The starting design is a nanobody against the phage head closure protein of Jeotgalibaca porci.

Target sequence: MALKFKIPIRIEKINRRTEDWEPYIDQLRANINKKRTDNEYLDAGAVQTRRTLVFEVRYQPLLNEISHEAQLFRIMYDGGEYQIVDYDDFQERHKVVKLLGVHV

Starting nanobody: QVKLQQSGGGLVQPGGSLRLSCAASESLSNFEYMGWYRQAPGNQRELVATIQRSGTTYYADSVKGRFTISRDNAKNTVYLQMNNLEPGDTAVYYCNLFDDGDDMDFADYWGQGTQVTVSS

Predicted structure:
């Protein structure tokens, strides 16, 4: 039962005009878990497997934009870039949000 | 509870300017970020601009270069300077302040909304 939401991450959003990534959330603390994926069975014949992480963060209103256009956002963590492919705010309770990130 | 009082909206012709204000009943240093949203009839509420405690700003693509978010910590007030207004900027504008809290009791606060109308 370790300390939750300890790991610093950043979220960036792509600027559609310049195609540059810009800061969106400067500092966000996350609990990070390896994805146990039901898709591992479907990927049995796949040539490549990308690292997938679940980033659990405390809700904040800025995260709502990600639920609409997740493809425009990425997570910067530990020198790596993670494309956000899913957003889950359990029952819209606005407590903990799960962001599914795939290493780019 | 934090109270937010908005002012500064109105009717303006295209190309005009308005400044929206959002005065908070507490110090702005209590909030992780401050921002402005807008909602036109029939549309979802959309993010317009934010300023974080660090001073970092974000702007939606539709308003970049025309709108400026700022704050005056002495007056506990957040501003949105809107220049070169277009009919597509017509909406109710809401200010939003967010406090993430230390013990999982985070809260967001919303102003009452102010109408901005840009008509030719």
């Amino acid at each position: 039962m370790a300390l939750k939401f300890k790991i610093p991450i950043r979220i960036e959003k792509i600027n559609r005009r310049t195609e540059d990534w810009e800061p969106y959330i400067d500092q966000l603390r996350a609990n990070i878990n390896k994805k146990r994926t039901d898709n591992e069975y479907l990927d049995a014949g796949a040539v490549q497997t990308r690292r997938t992480l679940v980033f659990e963060v405390r809700y904040q209103p800025l995260l709502n934009e990600i639920s609409h256009e997740a493809q425009l956002f990425r997570i910067m963590y530990d020198g790596g870039e993670y494309q956000i492919v899913d957003y889950d705010d359990f029952q819209e309770r606005h407590k903990v949000v799960k962001l599914l990130g795939v290493h780019v | 509870q934090v109270k937010l009082q908005q002012s500064g909206g109105g009717l303006v012709q295209p190309g005009g300017s308005l400044r929206l204000s959002c005065a908070a009943s507490e110090s702005l240093s209590n909030f992780e970020y401050m921002g402005w949203y807008r909602q036109a009839p029939g549309n979802q509420r959309e993010l317009v601009a934010t300023i974080q405690r660090s001073g970092t700003t974000y702007y939606a693509d539709s308003v970049k270069g025309r709108f400026t978010i700022s704050r005056d910590n002495a007056k506990n007030t957040v501003y949105l300077q809107m220049n070169n207004l277009e009919p597509g900027d017509t909406a109710v504008y809401y200010c939003n302040l967010f406090d993430d809290g230390d013990d999982m009791d985070f809260a967001d606060y919303w102003g009452q909304g102010t109408q901005v109308t840009v008509s030719s």

Numbering is sequential along each chain, not by an antibody scheme. The binder's CDR2 lies along target residues Tyr24 to Asp26 and reaches Lys13. Its CDR3 covers target Arg58 to Pro61, along with Phe5, His94 and Lys95, while binder Tyr33, Leu47 and Thr50 gather around target Leu62. However plausible, the structures and binding effects here are computed, not measured.

Every change is to the binder, and each candidate is built on and compared with the current lead, initially this design.

## Position 108

Q: Binder Asp108, in CDR3, rests against target Pro61. Does predicted binding get worse or better with p.Asp108Leu?

A: Most likely neither, so the lead stays. Leucine touches the same proline, and binder Thr56 picks up target Pro23. Charge seems to matter little at 108.

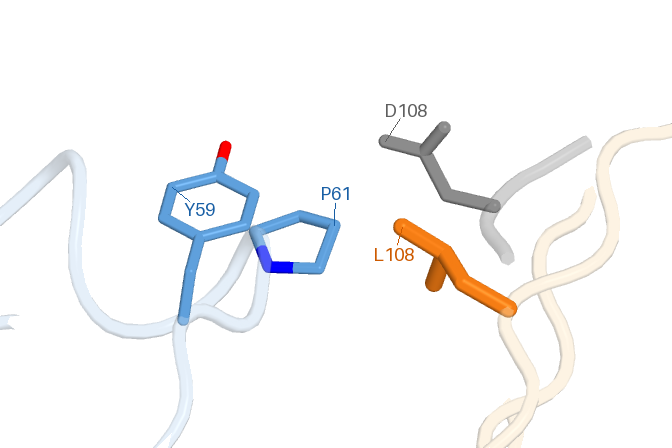
The p.Asp108Leu change, old side chain gray and new orange, with target Tyr59 and Pro61 in blue. Here and below, any dashes link polar atoms that lie close in one sampled model; the discussion ignores those that don't recur across predictions.

## Position 58

Q: Binder Tyr58, in CDR2, hydrogen-bonds to target Lys13 and lies against it and Tyr24. Is p.Tyr58Glu an improvement over the current lead?

A: No, it is predicted to be a large step backward. No reliable binding arrangement emerges. Glutamate could pair with lysine, but probably cannot replace the ring's broad contact.

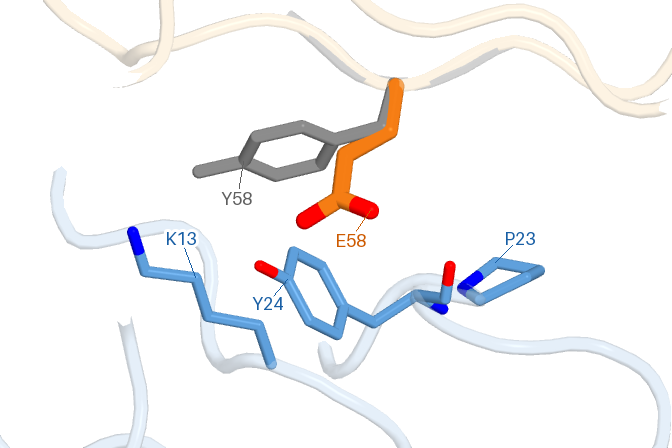
The p.Tyr58Glu change with target Lys13, Pro23 and Tyr24.

## Positions 52 and 56

Q: In CDR2, Gln52 hydrogen-bonds to the backbone of target Tyr24 and Asp26, while Thr56 touches and hydrogen-bonds to Asp26. Is binding better after p.Gln52Leu + p.Thr56Lys, or not?

A: Not. It is predicted to be far worse, and the binder's placement becomes uncertain. Leucine cannot make glutamine's hydrogen bonds, though either change could be responsible.

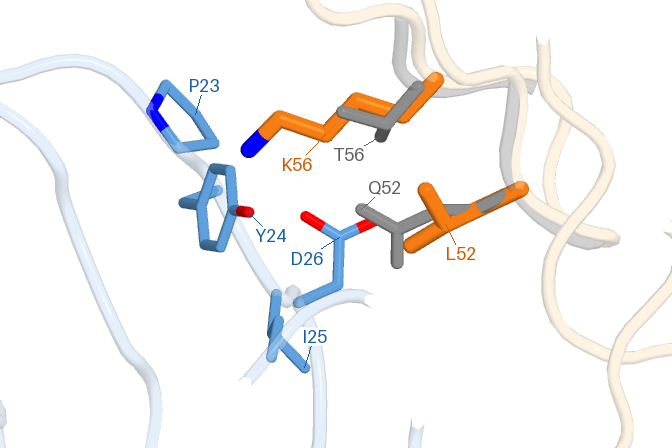
The p.Gln52Leu + p.Thr56Lys changes with target Pro23 to Asp26.

## Positions 50 and 98

Q: CDR2's Thr50 touches target Leu62, and CDR3's Phe98 touches target Gln60 and Pro61. Which direction does predicted binding move with p.Thr50Asp + p.Phe98Trp?

A: Sharply downward, with no dependable fit. A charge beside leucine or an oversized ring could each be the cause.

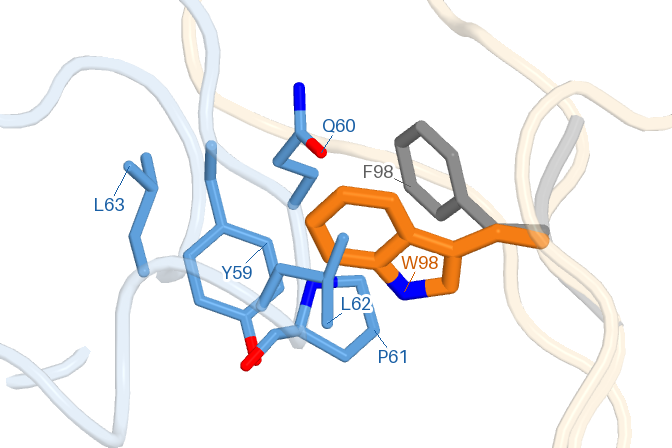
The p.Phe98Trp change with target Tyr59 to Leu63.

## Positions 58 and 104

Q: Binder Tyr58 holds target Lys13 and Tyr24, and CDR3's Met104 meets target Phe5 and Arg58. Does p.Tyr58Glu + p.Met104Phe hurt binding?

A: Yes, badly, by prediction, and no convincing complex forms. The glutamate does this alone, so little is learned about phenylalanine at 104.

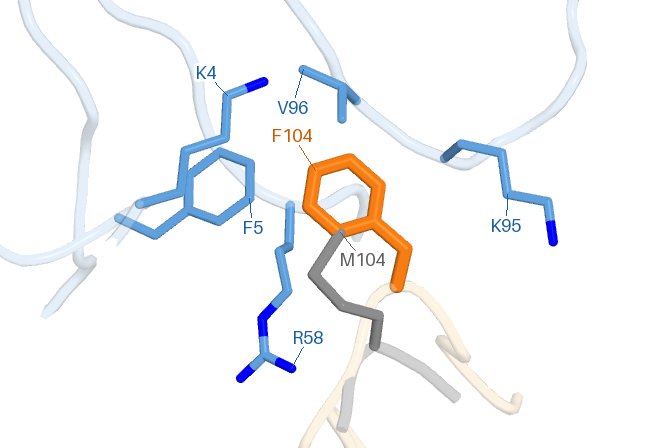
The p.Met104Phe change with target Phe5, Arg58, Lys95 and Val96.

## Positions 33 and 106

Q: CDR1's Tyr33 covers target Gln60, Pro61 and Leu62, hydrogen-bonding to Leu62's backbone. CDR3's Phe106 touches target Tyr59, His94 and Lys95. Does binding get worse or better with p.Tyr33Val + p.Phe106Tyr?

A: Better, the prediction says, and this becomes the current lead. Val33 retains only target Leu62, and Tyr106 retains target Tyr59 and His94. These narrower contacts do not explain the gain, and neither change can be credited separately.

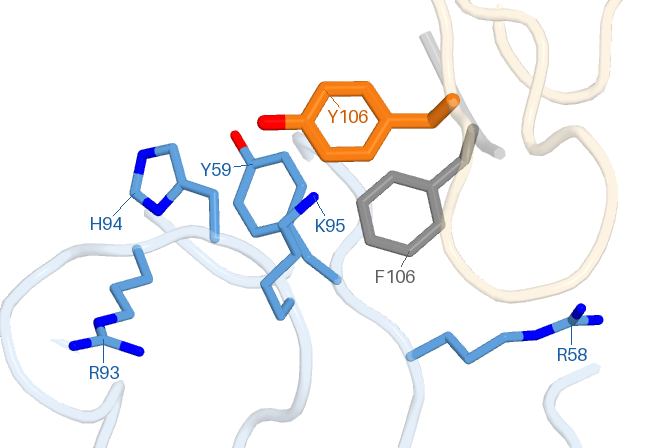
The p.Phe106Tyr change with target Tyr59, His94 and Lys95.

## Position 103

Q: Binder Asp103, in CDR3, only grazes target Arg58. Is p.Asp103Ser an improvement over the current lead?

A: No, it is a predicted step backward. This is despite backbone hydrogen bonds from binder Ser103 and Asp100 to target Arg58, and a new contact from Asp100 to target Arg29. Removing a negative charge near arginine may cost more than these return.

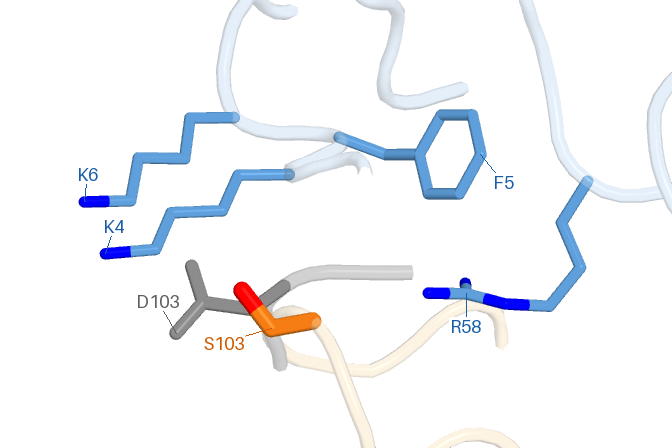
The p.Asp103Ser change with target Lys4, Phe5, Lys6 and Arg58.

## Positions 52 and 101

Q: Besides its backbone bonds, binder Gln52 now touches target Ile25 and Leu62. CDR3's Gly101 just brushes target Arg58. Is binding better after p.Gln52Lys + p.Gly101Tyr, or not?

A: Not. It is expected to be much worse, with no clear docking position. Lysine may suit glutamine's niche poorly, or the loop may need glycine's flexibility.

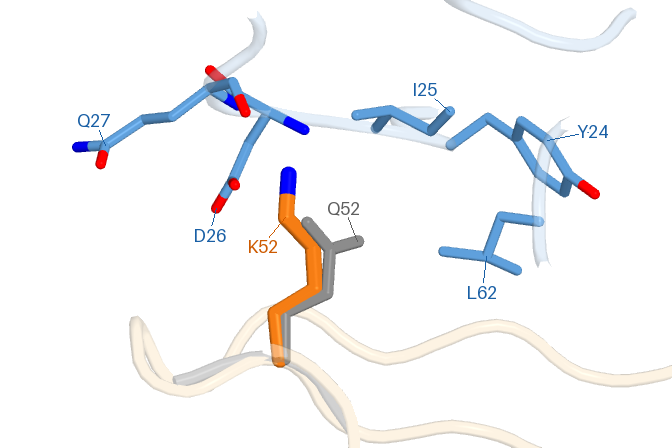
The p.Gln52Lys change with target Tyr24 to Gln27 and Leu62.

## Position 52

Q: Binder Gln52 bonds to the target backbone at Tyr24 and Asp26, beside Ile25 and Leu62. Which direction does predicted binding move with p.Gln52Arg alone?

A: Steeply downward, and the binder finds no secure placement. The site seems to need a compact, neutral amide that both donates and accepts hydrogen bonds, which would also fit the leucine and lysine results.

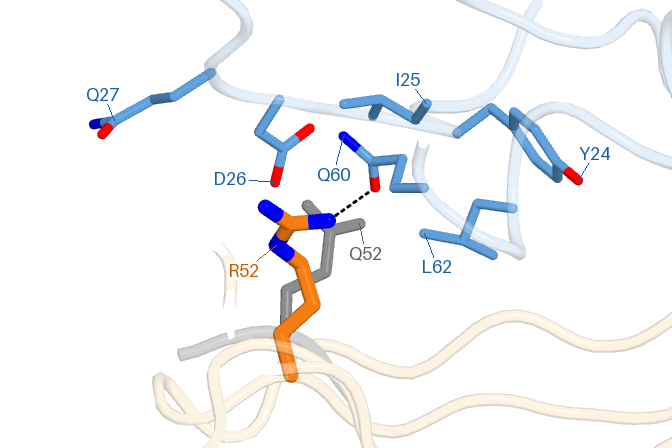
The p.Gln52Arg change with target Tyr24 to Gln27, Gln60 and Leu62.

## Position 58

Q: Binder Tyr58 still sits against target Lys13 and Tyr24. Does p.Tyr58Arg hurt binding?

A: Yes, the predicted loss is large, and the complex is poorly defined. With both charges faring badly, the likely requirement is tyrosine's ring and hydroxyl.

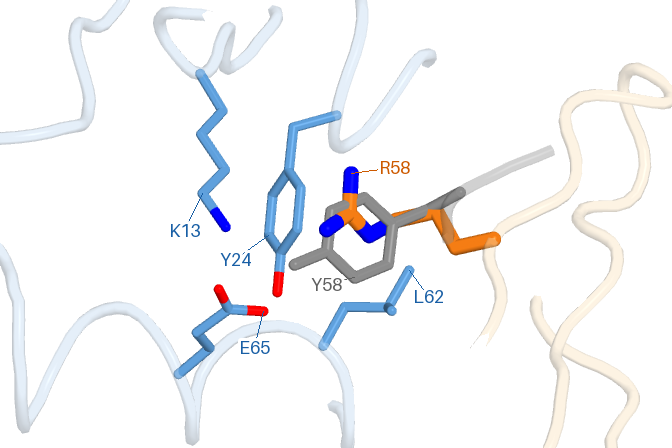
The p.Tyr58Arg change with target Lys13, Tyr24, Leu62 and Glu65.

## Positions 52 and 100

Q: Binder Gln52 grips the backbone of target Tyr24 and Asp26, and CDR3's Asp100 forms a salt bridge with target Arg58. Does binding get worse or better with p.Gln52Ile + p.Asp100Tyr?

A: Far worse, most likely, with no trustworthy arrangement predicted. Every candidate lacking Gln52 has done this, so isoleucine is the suspect, although the pair leaves tyrosine's effect open.

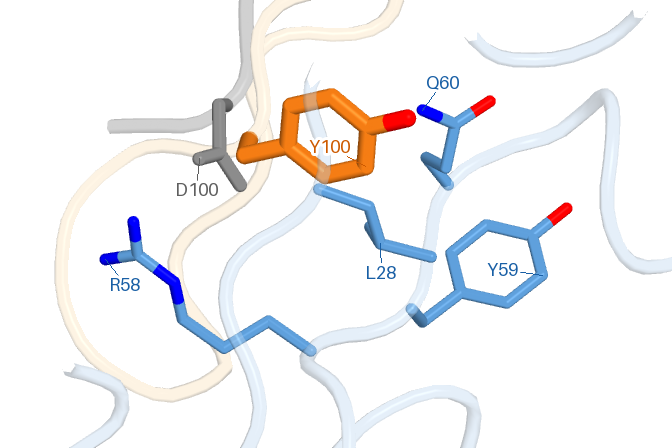
The p.Asp100Tyr change with target Leu28, Arg58, Tyr59 and Gln60.

## Position 56

Q: Binder Thr56 touches target Pro23 and Asp26 and hydrogen-bonds to the latter. Is p.Thr56Leu an improvement over the current lead?

A: Yes, a predicted improvement, and it is carried forward. Leu56 gives up the hydrogen bond but keeps both neighbors and reaches target Ile25. Covering that nonpolar side chain probably outweighs the lost bond.

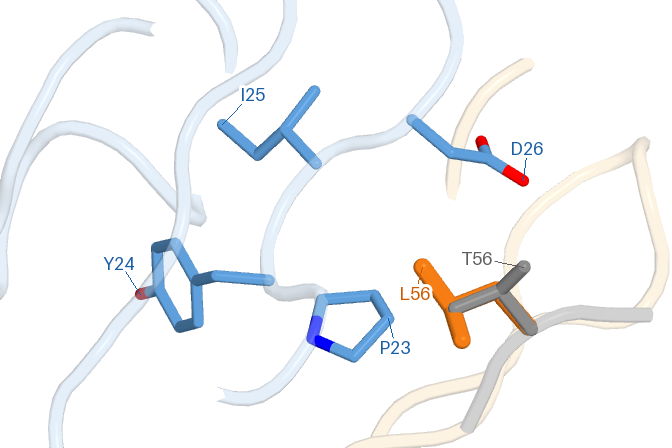
The p.Thr56Leu change with target Pro23 to Asp26.

## Position 98

Q: Binder Phe98 lies across target Tyr59, Gln60 and Pro61. Is binding better after p.Phe98Trp alone, or not?

A: Not. It is predicted to be worse. Tryptophan meets the same residues and binder Asp100 settles against target Arg58, but binder Tyr106 loses a hydrogen bond it makes in the lead to target His94's backbone. The larger ring may nudge CDR3 out of place.

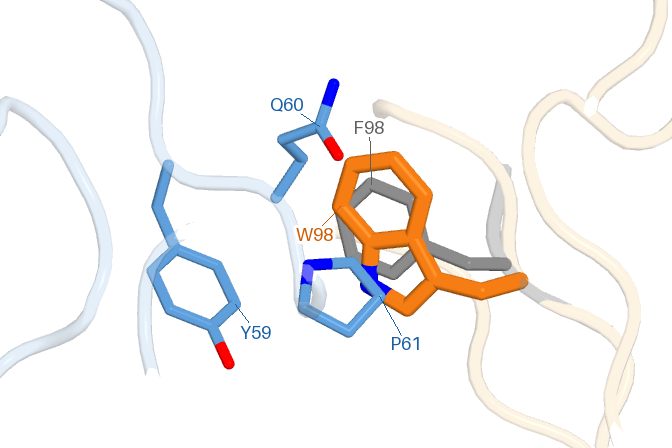
The p.Phe98Trp change with target Tyr59, Gln60 and Pro61.

## Positions 32 and 56

Q: CDR1's Glu32 hardly reaches target Gln27, while binder Leu56 covers target Pro23, Ile25 and Asp26. Which direction does predicted binding move with p.Glu32Tyr + p.Leu56Phe?

A: Far downward. Tyr32 hydrogen-bonds to the backbone of target Gln27 and Leu28, but Phe56 keeps only target Pro23. Binder Leu47 gains contacts, while Gln52, Met104 and Tyr106 lose some. The ring at 56 may fit poorly, though neither change is isolated.

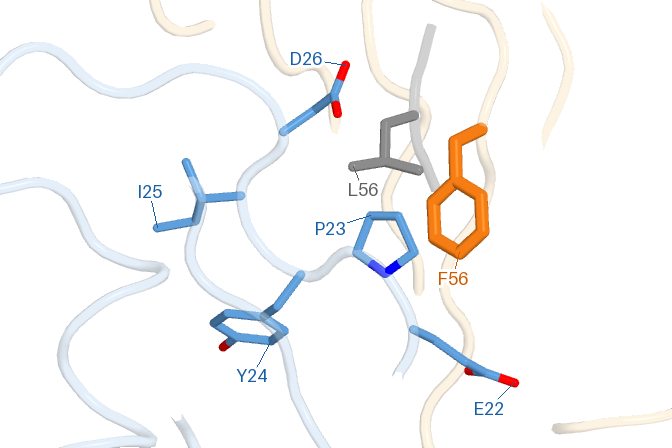
The p.Leu56Phe change with target Glu22 to Asp26.

## Position 56

Q: Binder Leu56 spans target Pro23, Ile25 and Asp26. Does p.Leu56Ala hurt binding?

A: Yes, severely, in the computed comparison. Alanine touches only target Asp26, and binder Tyr106 loses its bond to target His94. A methyl group is presumably too short to cover the patch.

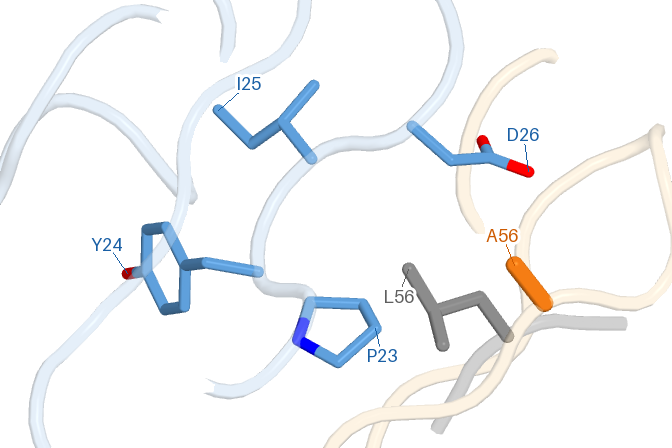
The p.Leu56Ala change with target Pro23 to Asp26.

## Position 56

Q: With binder Leu56 on that same patch, does binding get worse or better with its isomer, in p.Leu56Ile?

A: Much worse, by prediction. Isoleucine keeps target Pro23 and Asp26 but misses Ile25. It branches nearer the backbone and lacks threonine's compensating hydroxyl, so shape appears to matter as well as hydrophobicity.

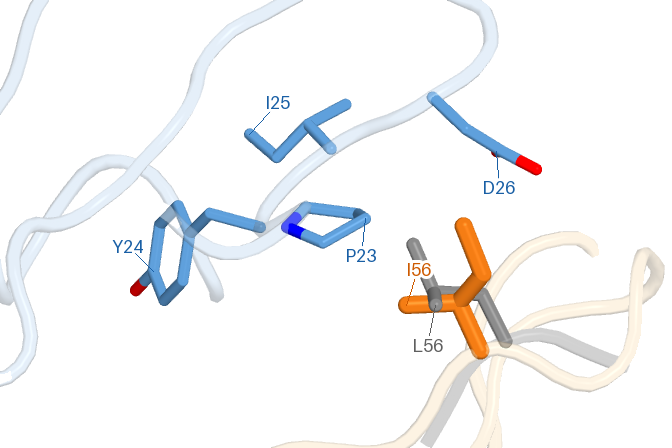
The p.Leu56Ile change with target Pro23 to Asp26.

## Position 106

Q: Binder Tyr106 rests on target Tyr59 and His94 and bonds to His94's backbone. Is p.Tyr106Leu an improvement over the current lead?

A: No, it is a large predicted step backward. Leucine makes no lasting contact. Binder Asp100 gains a backbone bond to target Arg29, but binder Val33 and Gln52 leave target Leu62, and binder Leu47 leaves target Glu65. An aromatic ring here probably steadies the wider interface.

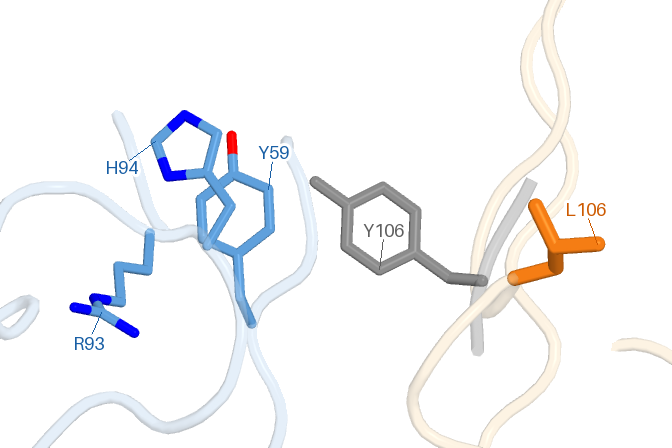
The p.Tyr106Leu change with target Tyr59, Arg93 and His94.

## Position 100

Q: Binder Asp100 forms a salt bridge with target Arg58. Is binding better after p.Asp100Tyr alone, or not?

A: Better, yes, by prediction, making this the current lead. Tyr100 lies against target Arg58 and Gln60 and hydrogen-bonds to Gln60. Binder Asp105 adds a backbone bond to target Arg58 and a salt bridge to target Lys95, which likely help offset the lost charge pair and the loss of Tyr106's hydrogen bond. The result further implicates p.Gln52Ile in the earlier pairing.

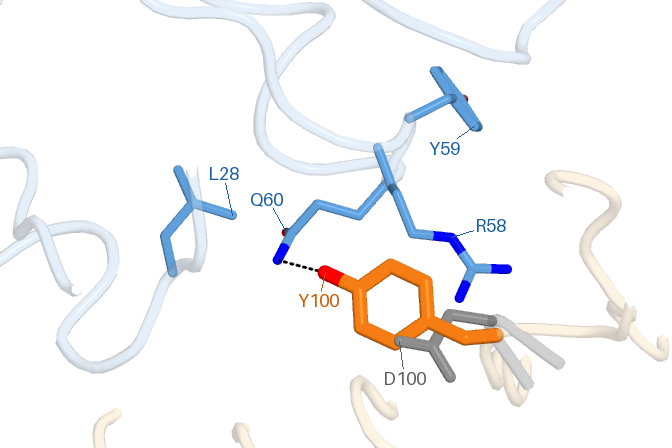
The p.Asp100Tyr change with target Leu28, Arg58, Tyr59 and Gln60.

## What the target wants

The best design carries p.Tyr33Val + p.Thr56Leu + p.Asp100Tyr + p.Phe106Tyr. It is predicted to bind far better than the start, with a confidently modelled interface.

Final nanobody: QVKLQQSGGGLVQPGGSLRLSCAASESLSNFEVMGWYRQAPGNQRELVATIQRSGLTYYADSVKGRFTISRDNAKNTVYLQMNNLEPGDTAVYYCNLFDYGDDMDYADYWGQGTQVTVSS

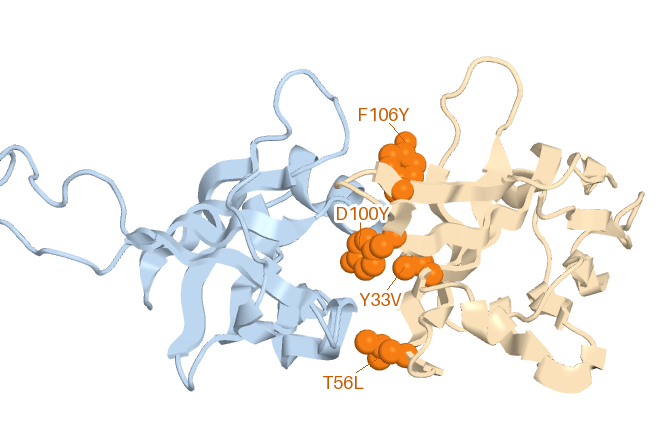
The final complex, target pale blue and binder pale orange, with side chains that differ from the start as orange spheres.

In CDR2, the predictions favor glutamine at 52 for bonding to the target backbone, leucine at 56 for covering target Pro23 to Asp26, and tyrosine at 58 against target Lys13 and Tyr24. In CDR3, they favor aromatic rings: phenylalanine at 98 over target Tyr59 to Pro61, tyrosine at 100 beside target Arg58 and Gln60, and a ring at 106 against target Tyr59 and His94. Valine at 33 is accommodated beside target Leu62, though it is tested only together with Tyr106.

The predictions argue against replacing binder Gln52, putting a charge at 58, using alanine or isoleucine at 56, enlarging 98 to tryptophan, exchanging Asp103 for serine, or removing the ring at 106.